User: My target is the cell agglutination protein Mam3, or possibly one domain of it.

Target sequence: MKKKEIVTLALTTALLMTAHAVPASAASNAPESMSQTGSIQTITPRWESTNVVVPSISISGKQISVSVYISPKKSTTSSVGTLYLEKKVGNGWTPVTSWSIDGTGSVSITKTYTGTMGITYRTRVVVTTGVDKIDATSTERTV

Starting 67-residue minibinder: SHHLTDEELERIKAGIREAAKQGAKTIRIEIKKPFTRKAARNAVRQFADVAIESGVSLIIAIDLVPN

Co-folded model of the target and the binder:
Amino acid sequence: MKKKEIVTLALTTALLMTAHAVPASAASNAPESMSQTGSIQTITPRWESTNVVVPSISISGKQISVSVYISPKKSTTSSVGTLYLEKKVGNGWTPVTSWSIDGTGSVSITKTYTGTMGITYRTRVVVTTGVDKIDATSTERTV
Amino acid sequence: SHHLTDEELERIKAGIREAAKQGAKTIRIEIKKPFTRKAARNAVRQFADVAIESGVSLIIAIDLVPN
Repeated sequence: MKKKEIVTLALTTALLMTAHAVPASAASNAPESMSQTGSIQTITPRWESTNVVVPSISISGKQISVSVYISPKKSTTSSVGTLYLEKKVGNGWTPVTSWSIDGTGSVSITKTYTGTMGITYRTRVVVTTGVDKIDATSTERTV
Repeated sequence: SHHLTDEELERIKAGIREAAKQGAKTIRIEIKKPFTRKAARNAVRQFADVAIESGVSLIIAIDLVPN
């Protein structure tokens, strides 16, 4: 379980904990069964204004759908920031394009981009929702 | 299949509750199989309900099948 950079840990506490989200009710760190369908990781810092963020990616041929869903705790809370499409370069990620996010309450945005065969992409959302600074990424997909 | 089985859903829900019990405040869930948008909305709704009940926030990273 227990701050720093937004994305703490891609650590494999999924080795159970973990399995929380993918369940982890058991063992300090997770039921393993979740590793078959996904993994759960704990992240600090704590969010005060945000219930859930769902960055998503979908590929059909070369067409990439870049999506985010943001649900704040209150319908009056604003989200302002940027939705990115990133490509993998070496061990890192480089922005390819981006779109503004500016909404109140729940936000649901889908954008498209024509990708390049053989390139691996992900969605990244960087927003301030109420008092929360959010930086979250989707799974990655290759065109 | 492009959805989570009931067993998989319940396992993820149990995981959210356990992380909360252990003091987690924000949890990233990554699900590596592609979902239809309907299945994704259903899973997100169920996980968000548990997260609210448990006092945690979620990042849910999912693949979607094309529309």

Where does the binder sit?

Expert: Its second strand pairs with the target strand running from N51 through I57, with side chains reaching target W47 and the A136 to R141 stretch. All structures and effects here come from prediction, with no binding measurements behind them. Each candidate is compared with the template, the best design so far.

User: Is G15→I + R28→K tolerated without loss of affinity?

Expert: No, predicted affinity falls sharply. In helix 1, I15 reaches target L9. In strand 1, K28 touches target Q41 but loses arginine's hydrogen bonds to Q41 and T137, and neighbouring contacts disappear as the binder shifts. Either replacement could be responsible.

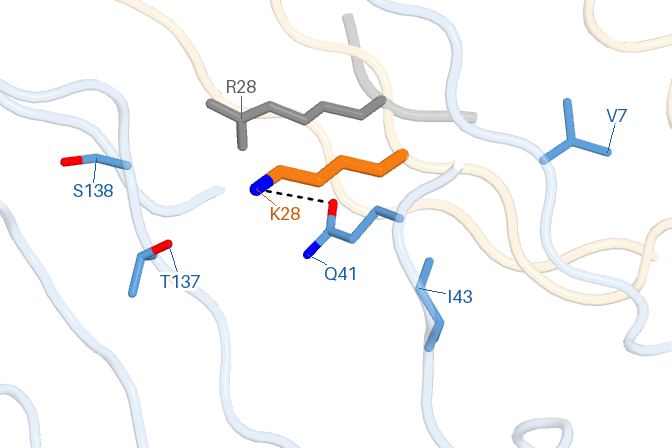
R28→K near target Q41 and T137, with the old side chain gray, the new one orange and target residues blue. Each close-up shows one of several predicted models, with close polar atoms joined by dashes; only those that persist from model to model count as bonds in the text.

User: What's the likely effect of I62→M?

Expert: A predicted gain in binding, making this the template. In strand 2, M62 keeps isoleucine's contact with target V54 and adds backbone hydrogen bonds to P55 and I57. An unbranched, flexible side chain may let the strands pair more closely.

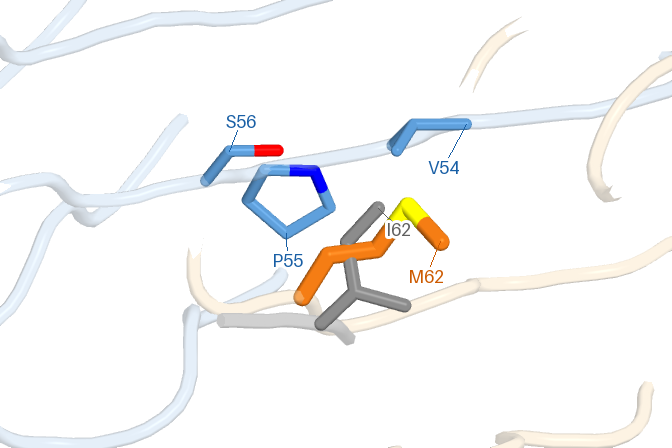
I62→M beside target V54, P55 and S56.

User: Would V44→A compromise the binder's hold?

Expert: Yes, it is expected to do so severely. V44, in helix 2, rests against target V54, while alanine makes no lasting contact. It seems too short to cover that hydrophobic spot.

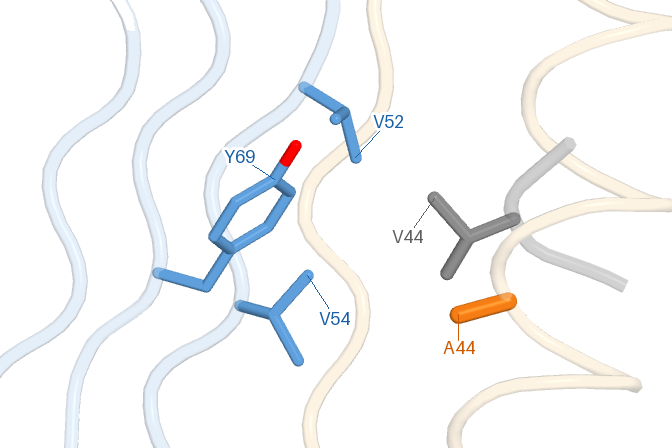
V44→A with target V52, V54 and Y69.

User: I'm considering ordering T26→V. Does it bind better or worse than the template?

Expert: Much better, by prediction, so it becomes the template. This strand 1 position gives up a hydrogen bond to target P45 but stays against W47, and binder V65 gains a hydrogen bond to target S58. Swapping hydroxyl for methyl plausibly suits the tryptophan ring.

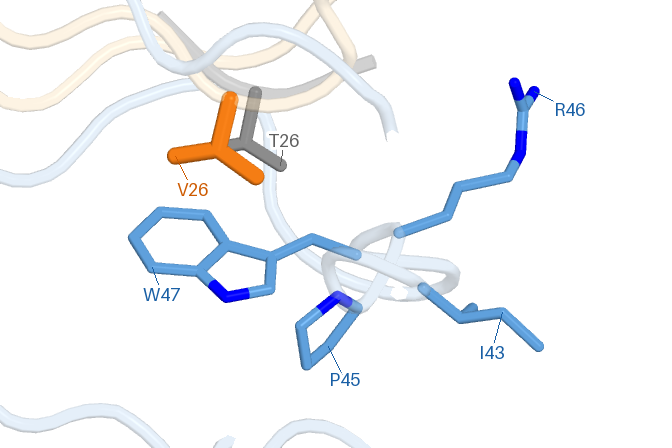
T26→V beside target P45, R46 and W47.

User: Does affinity survive R28→K + I59→Q?

Expert: No, it is predicted to drop. K28 trades its bond to target T137 for contacts with T8 and L9. In strand 2, Q59 keeps target W47 and A136 but loses P55. A polar amide may suit that nonpolar patch poorly, though this candidate cannot separate the two effects.

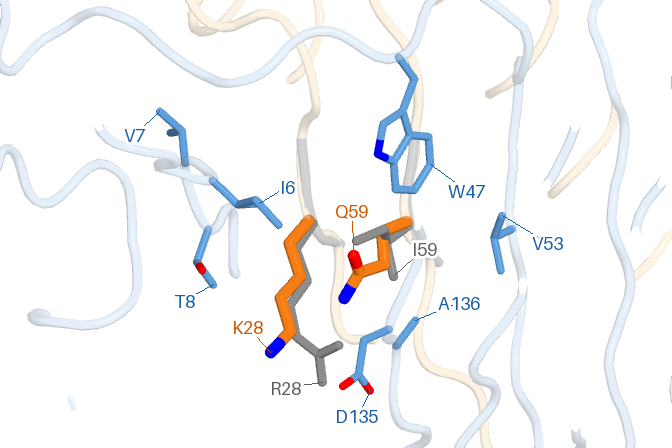
R28→K + I59→Q near target T8, W47 and A136, with the old binder laid onto the new pose.

User: What should I expect from I16→V + G23→V?

Expert: A large loss in modelled binding. Neither position, in helix 1 and the following loop, steadily touches the target before or after, so contacts don't explain it. The binder's own fold may be disturbed.

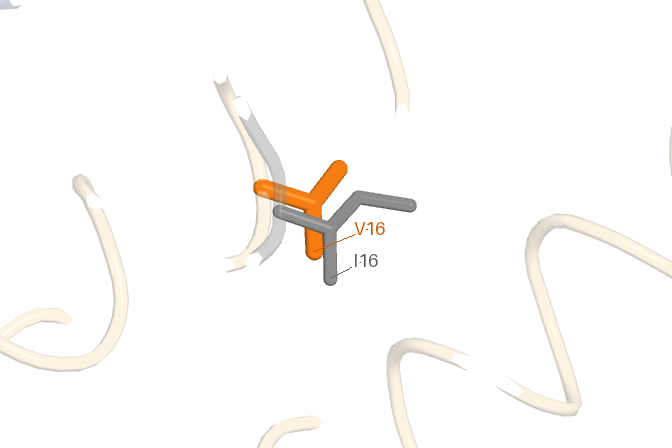
I16→V, with no target residue close enough to draw.

User: Would L58→Y loosen the binder's grip?

Expert: Yes, drastically, according to the prediction. L58 in strand 2 pairs its backbone with target N51 and V53 and leans on V52. With tyrosine, the binder cannot be placed reliably, perhaps because the ring is too bulky.

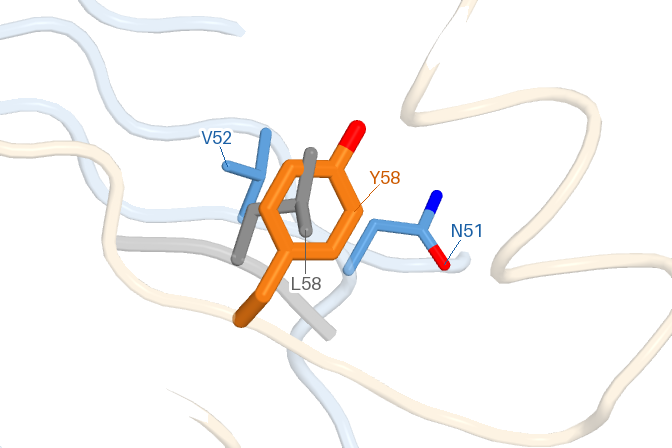
L58→Y beside target N51 and V52.

User: Is A61→H a better or worse candidate to order?

Expert: Far worse in predicted binding. A61 in strand 2 fits against target S138, whereas histidine leaves the binder's placement uncertain. There may be room only for a small side chain.

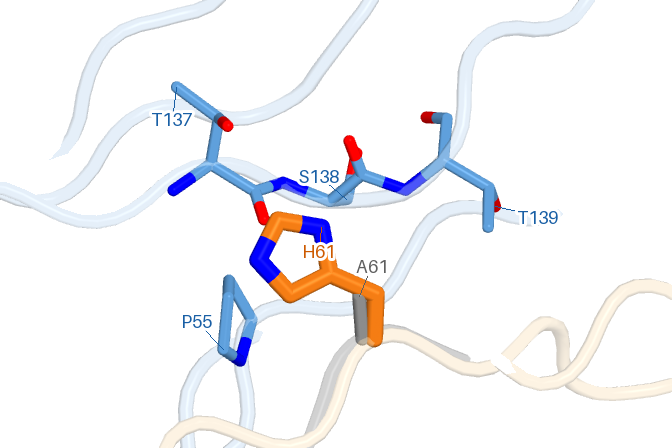
A61→H laid onto the earlier pose, near target P55, S138 and T139.

User: Is R11→F + I27→E tolerated?

Expert: No, computed affinity falls steeply. Neither original residue steadily contacts the target. F11 in helix 1 now meets target L9, E27 in strand 1 grazes target L11 to T13, and binder V65 loses its bond to target S58. Charge at position 27 might upset the binder's core, but that replacement isn't isolated.

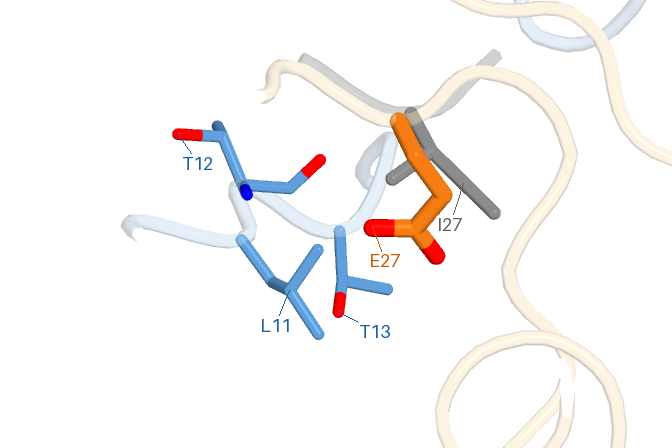
I27→E near target L11, T12 and T13.

User: What's the likely effect of Q22→R + I60→G?

Expert: Predicted binding is much weaker. Position 22 in helix 1 stays off the target. In strand 2, G60 retains the backbone bond to target V53 but loses isoleucine's packing against V52 and V54, and binder I59 and M62 shed contacts too. The missing hydrophobic side chain is the plausible cause, though unproven.

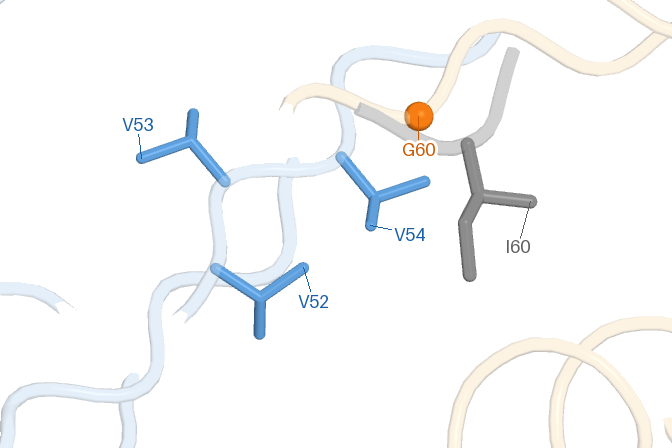
I60→G beside target V52, V53 and V54.

User: Would S57→F compromise the hold?

Expert: Yes, the modelled hold suffers badly. S57 in strand 2 nestles against target W47 and hydrogen-bonds to the T50 backbone. With phenylalanine, no dependable arrangement emerges. It lacks the hydroxyl and probably crowds this loop.

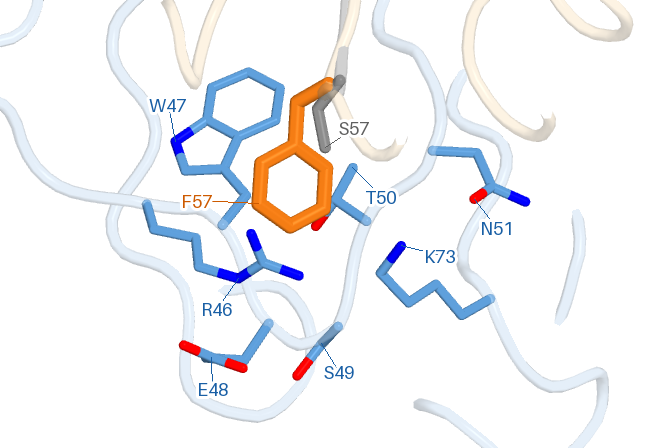
S57→F laid onto the earlier pose, near target W47, T50 and K73.

User: If I order G15→I alone, is it better or worse than the template?

Expert: Worse; modelled binding drops. Glycine has no steady target contact, while isoleucine reaches target L9 and L11. Those added contacts don't account for the loss.

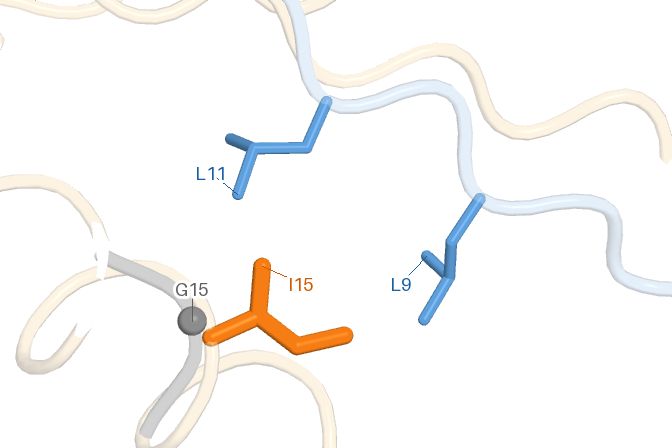
G15→I with target L9 and L11.

User: Is A19→K + D63→S tolerated without loss of affinity?

Expert: Yes, and predicted affinity even improves, so both join the template. Position 19 in helix 1 makes no steady contact either way. In strand 2, S63 stays against target R141, as aspartate does, and adds backbone and side-chain hydrogen bonds to T139. That suggests a small hydroxyl fits well, although K19 may contribute.

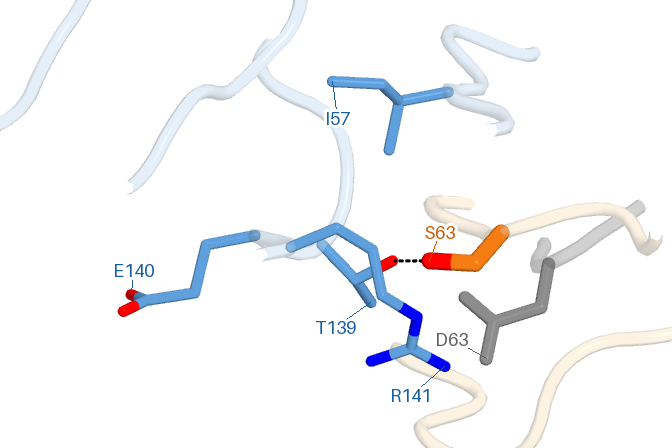
D63→S beside target T139, E140 and R141.

User: What is R11→L likely to do?

Expert: Little to predicted binding, so the template stays. Position 11 loses its contact with target L15, while binder I52 gains one with target N51. The arginine's contact appears dispensable.

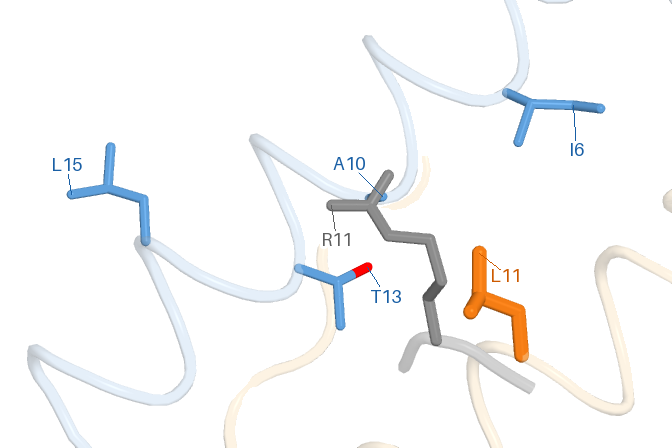
R11→L near target A10, T13 and L15.

User: Would K32→Q weaken the hold?

Expert: Unlikely; it is expected to stay about the same, and the template keeps K32. This loop lysine only brushes target T139 and R141. Q32 makes a backbone hydrogen bond to R141, without evident benefit.

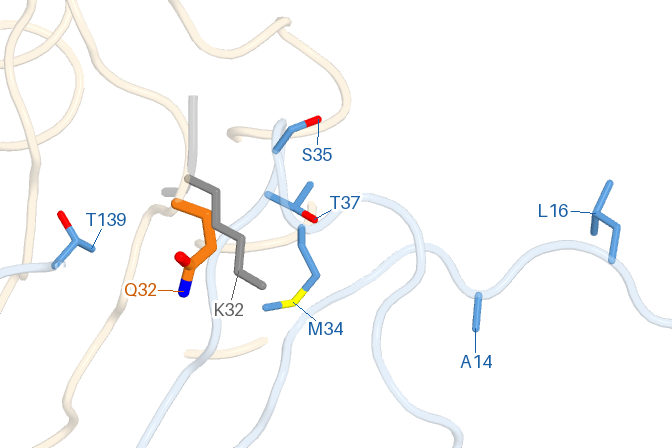
K32→Q near target M34, T37 and T139.

User: And ordering R11→K + K32→Q, better or worse?

Expert: Neither; expected binding is about the same, so neither is kept. Position 11 moves from target L15 to L11, while Q32 touches target L9 and again bonds to R141. Both positions seem permissive.

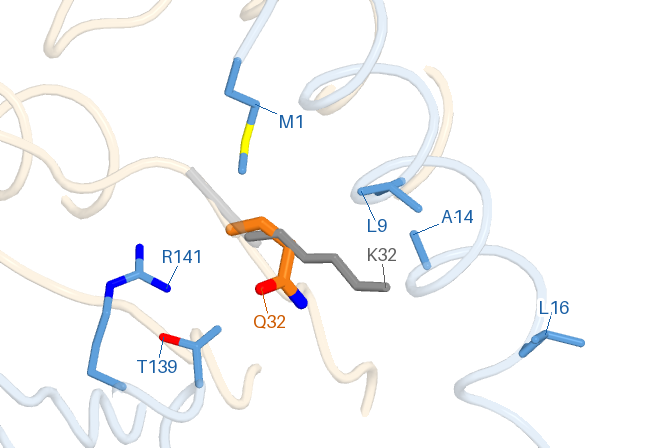
K32→Q near target L9, T139 and R141.

User: Can the binder take L4→I + L64→F without losing affinity?

Expert: No, predicted affinity declines. Both sit in loops, with position 4 off the target throughout. F64 keeps leucine's contacts with target S56 to S58 and adds packing against S58, but binder R28 and V65 each lose a hydrogen bond, to target T137 and S58 respectively. The larger ring may nudge the binder aside, though I4 isn't excluded.

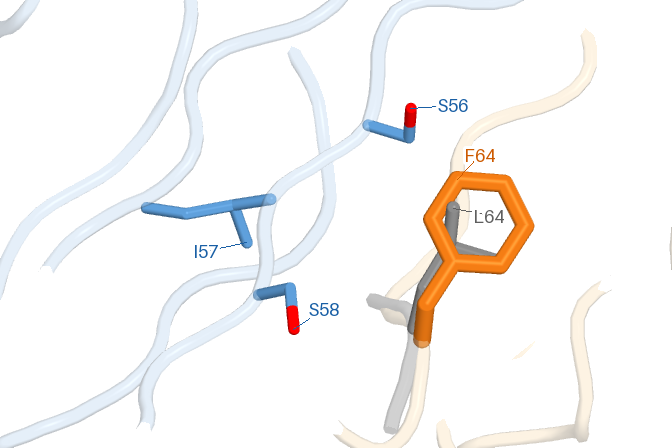
L64→F beside target S56, I57 and S58.

User: What's the likely effect of I16→R?

Expert: A large loss in predicted binding. Neither side chain steadily touches the target, yet the binder shifts: V44 gains target Y69, while K25 and V65 lose contacts with target R46 and S58. Since the candidate containing V16 also fares badly, isoleucine may support the fold here.

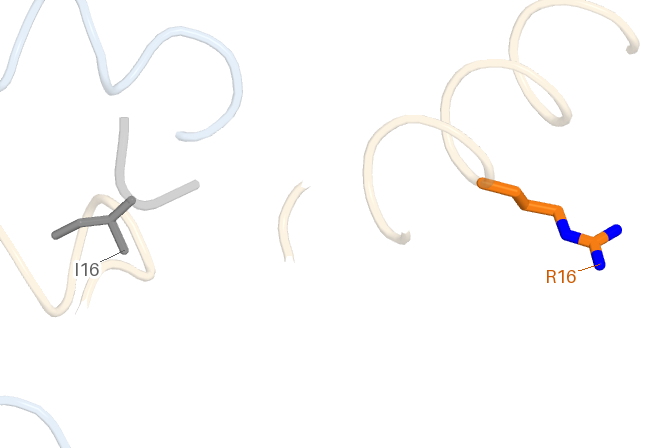
I16→R, with the old binder laid onto the new pose and no target residue close enough to draw.

User: Which design is best overall?

Expert: The one carrying A19→K + T26→V + I62→M + D63→S, predicted to bind far better than the start.

Its sequence: SHHLTDEELERIKAGIREKAKQGAKVIRIEIKKPFTRKAARNAVRQFADVAIESGVSLIIAMSLVPN

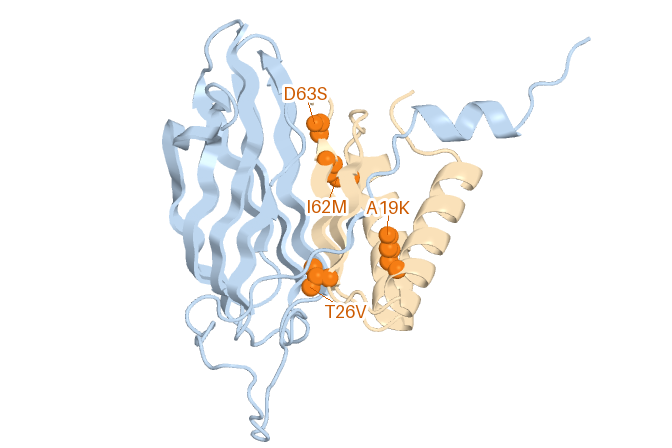
The whole final complex, with the target pale blue, the binder pale orange and side chains that differ from the start as orange spheres.

User: What does this target want from a binder?

Expert: The predictions favor a strand paired with target N51 to I57 and backed by nonpolar side chains. Binder L58, I60, M62 and V44 cover target V52 and V54, while binder V26 and I59 meet target W47. Small residues suit the apparently tight spots: binder S57 by target T50, A61 against target S138, and S63 bonding to target T139. The favored design also keeps R28 bonded to target T137 and L64 against target S56.

They disfavor bulky rings at binder positions 57, 58 and 61, shrinking V44, and isoleucine at 15. Paired replacements also caution against stripping I60 or making I59 or I27 polar. I16 is best retained despite lying off the interface, whereas positions 11 and 32 allow some variation.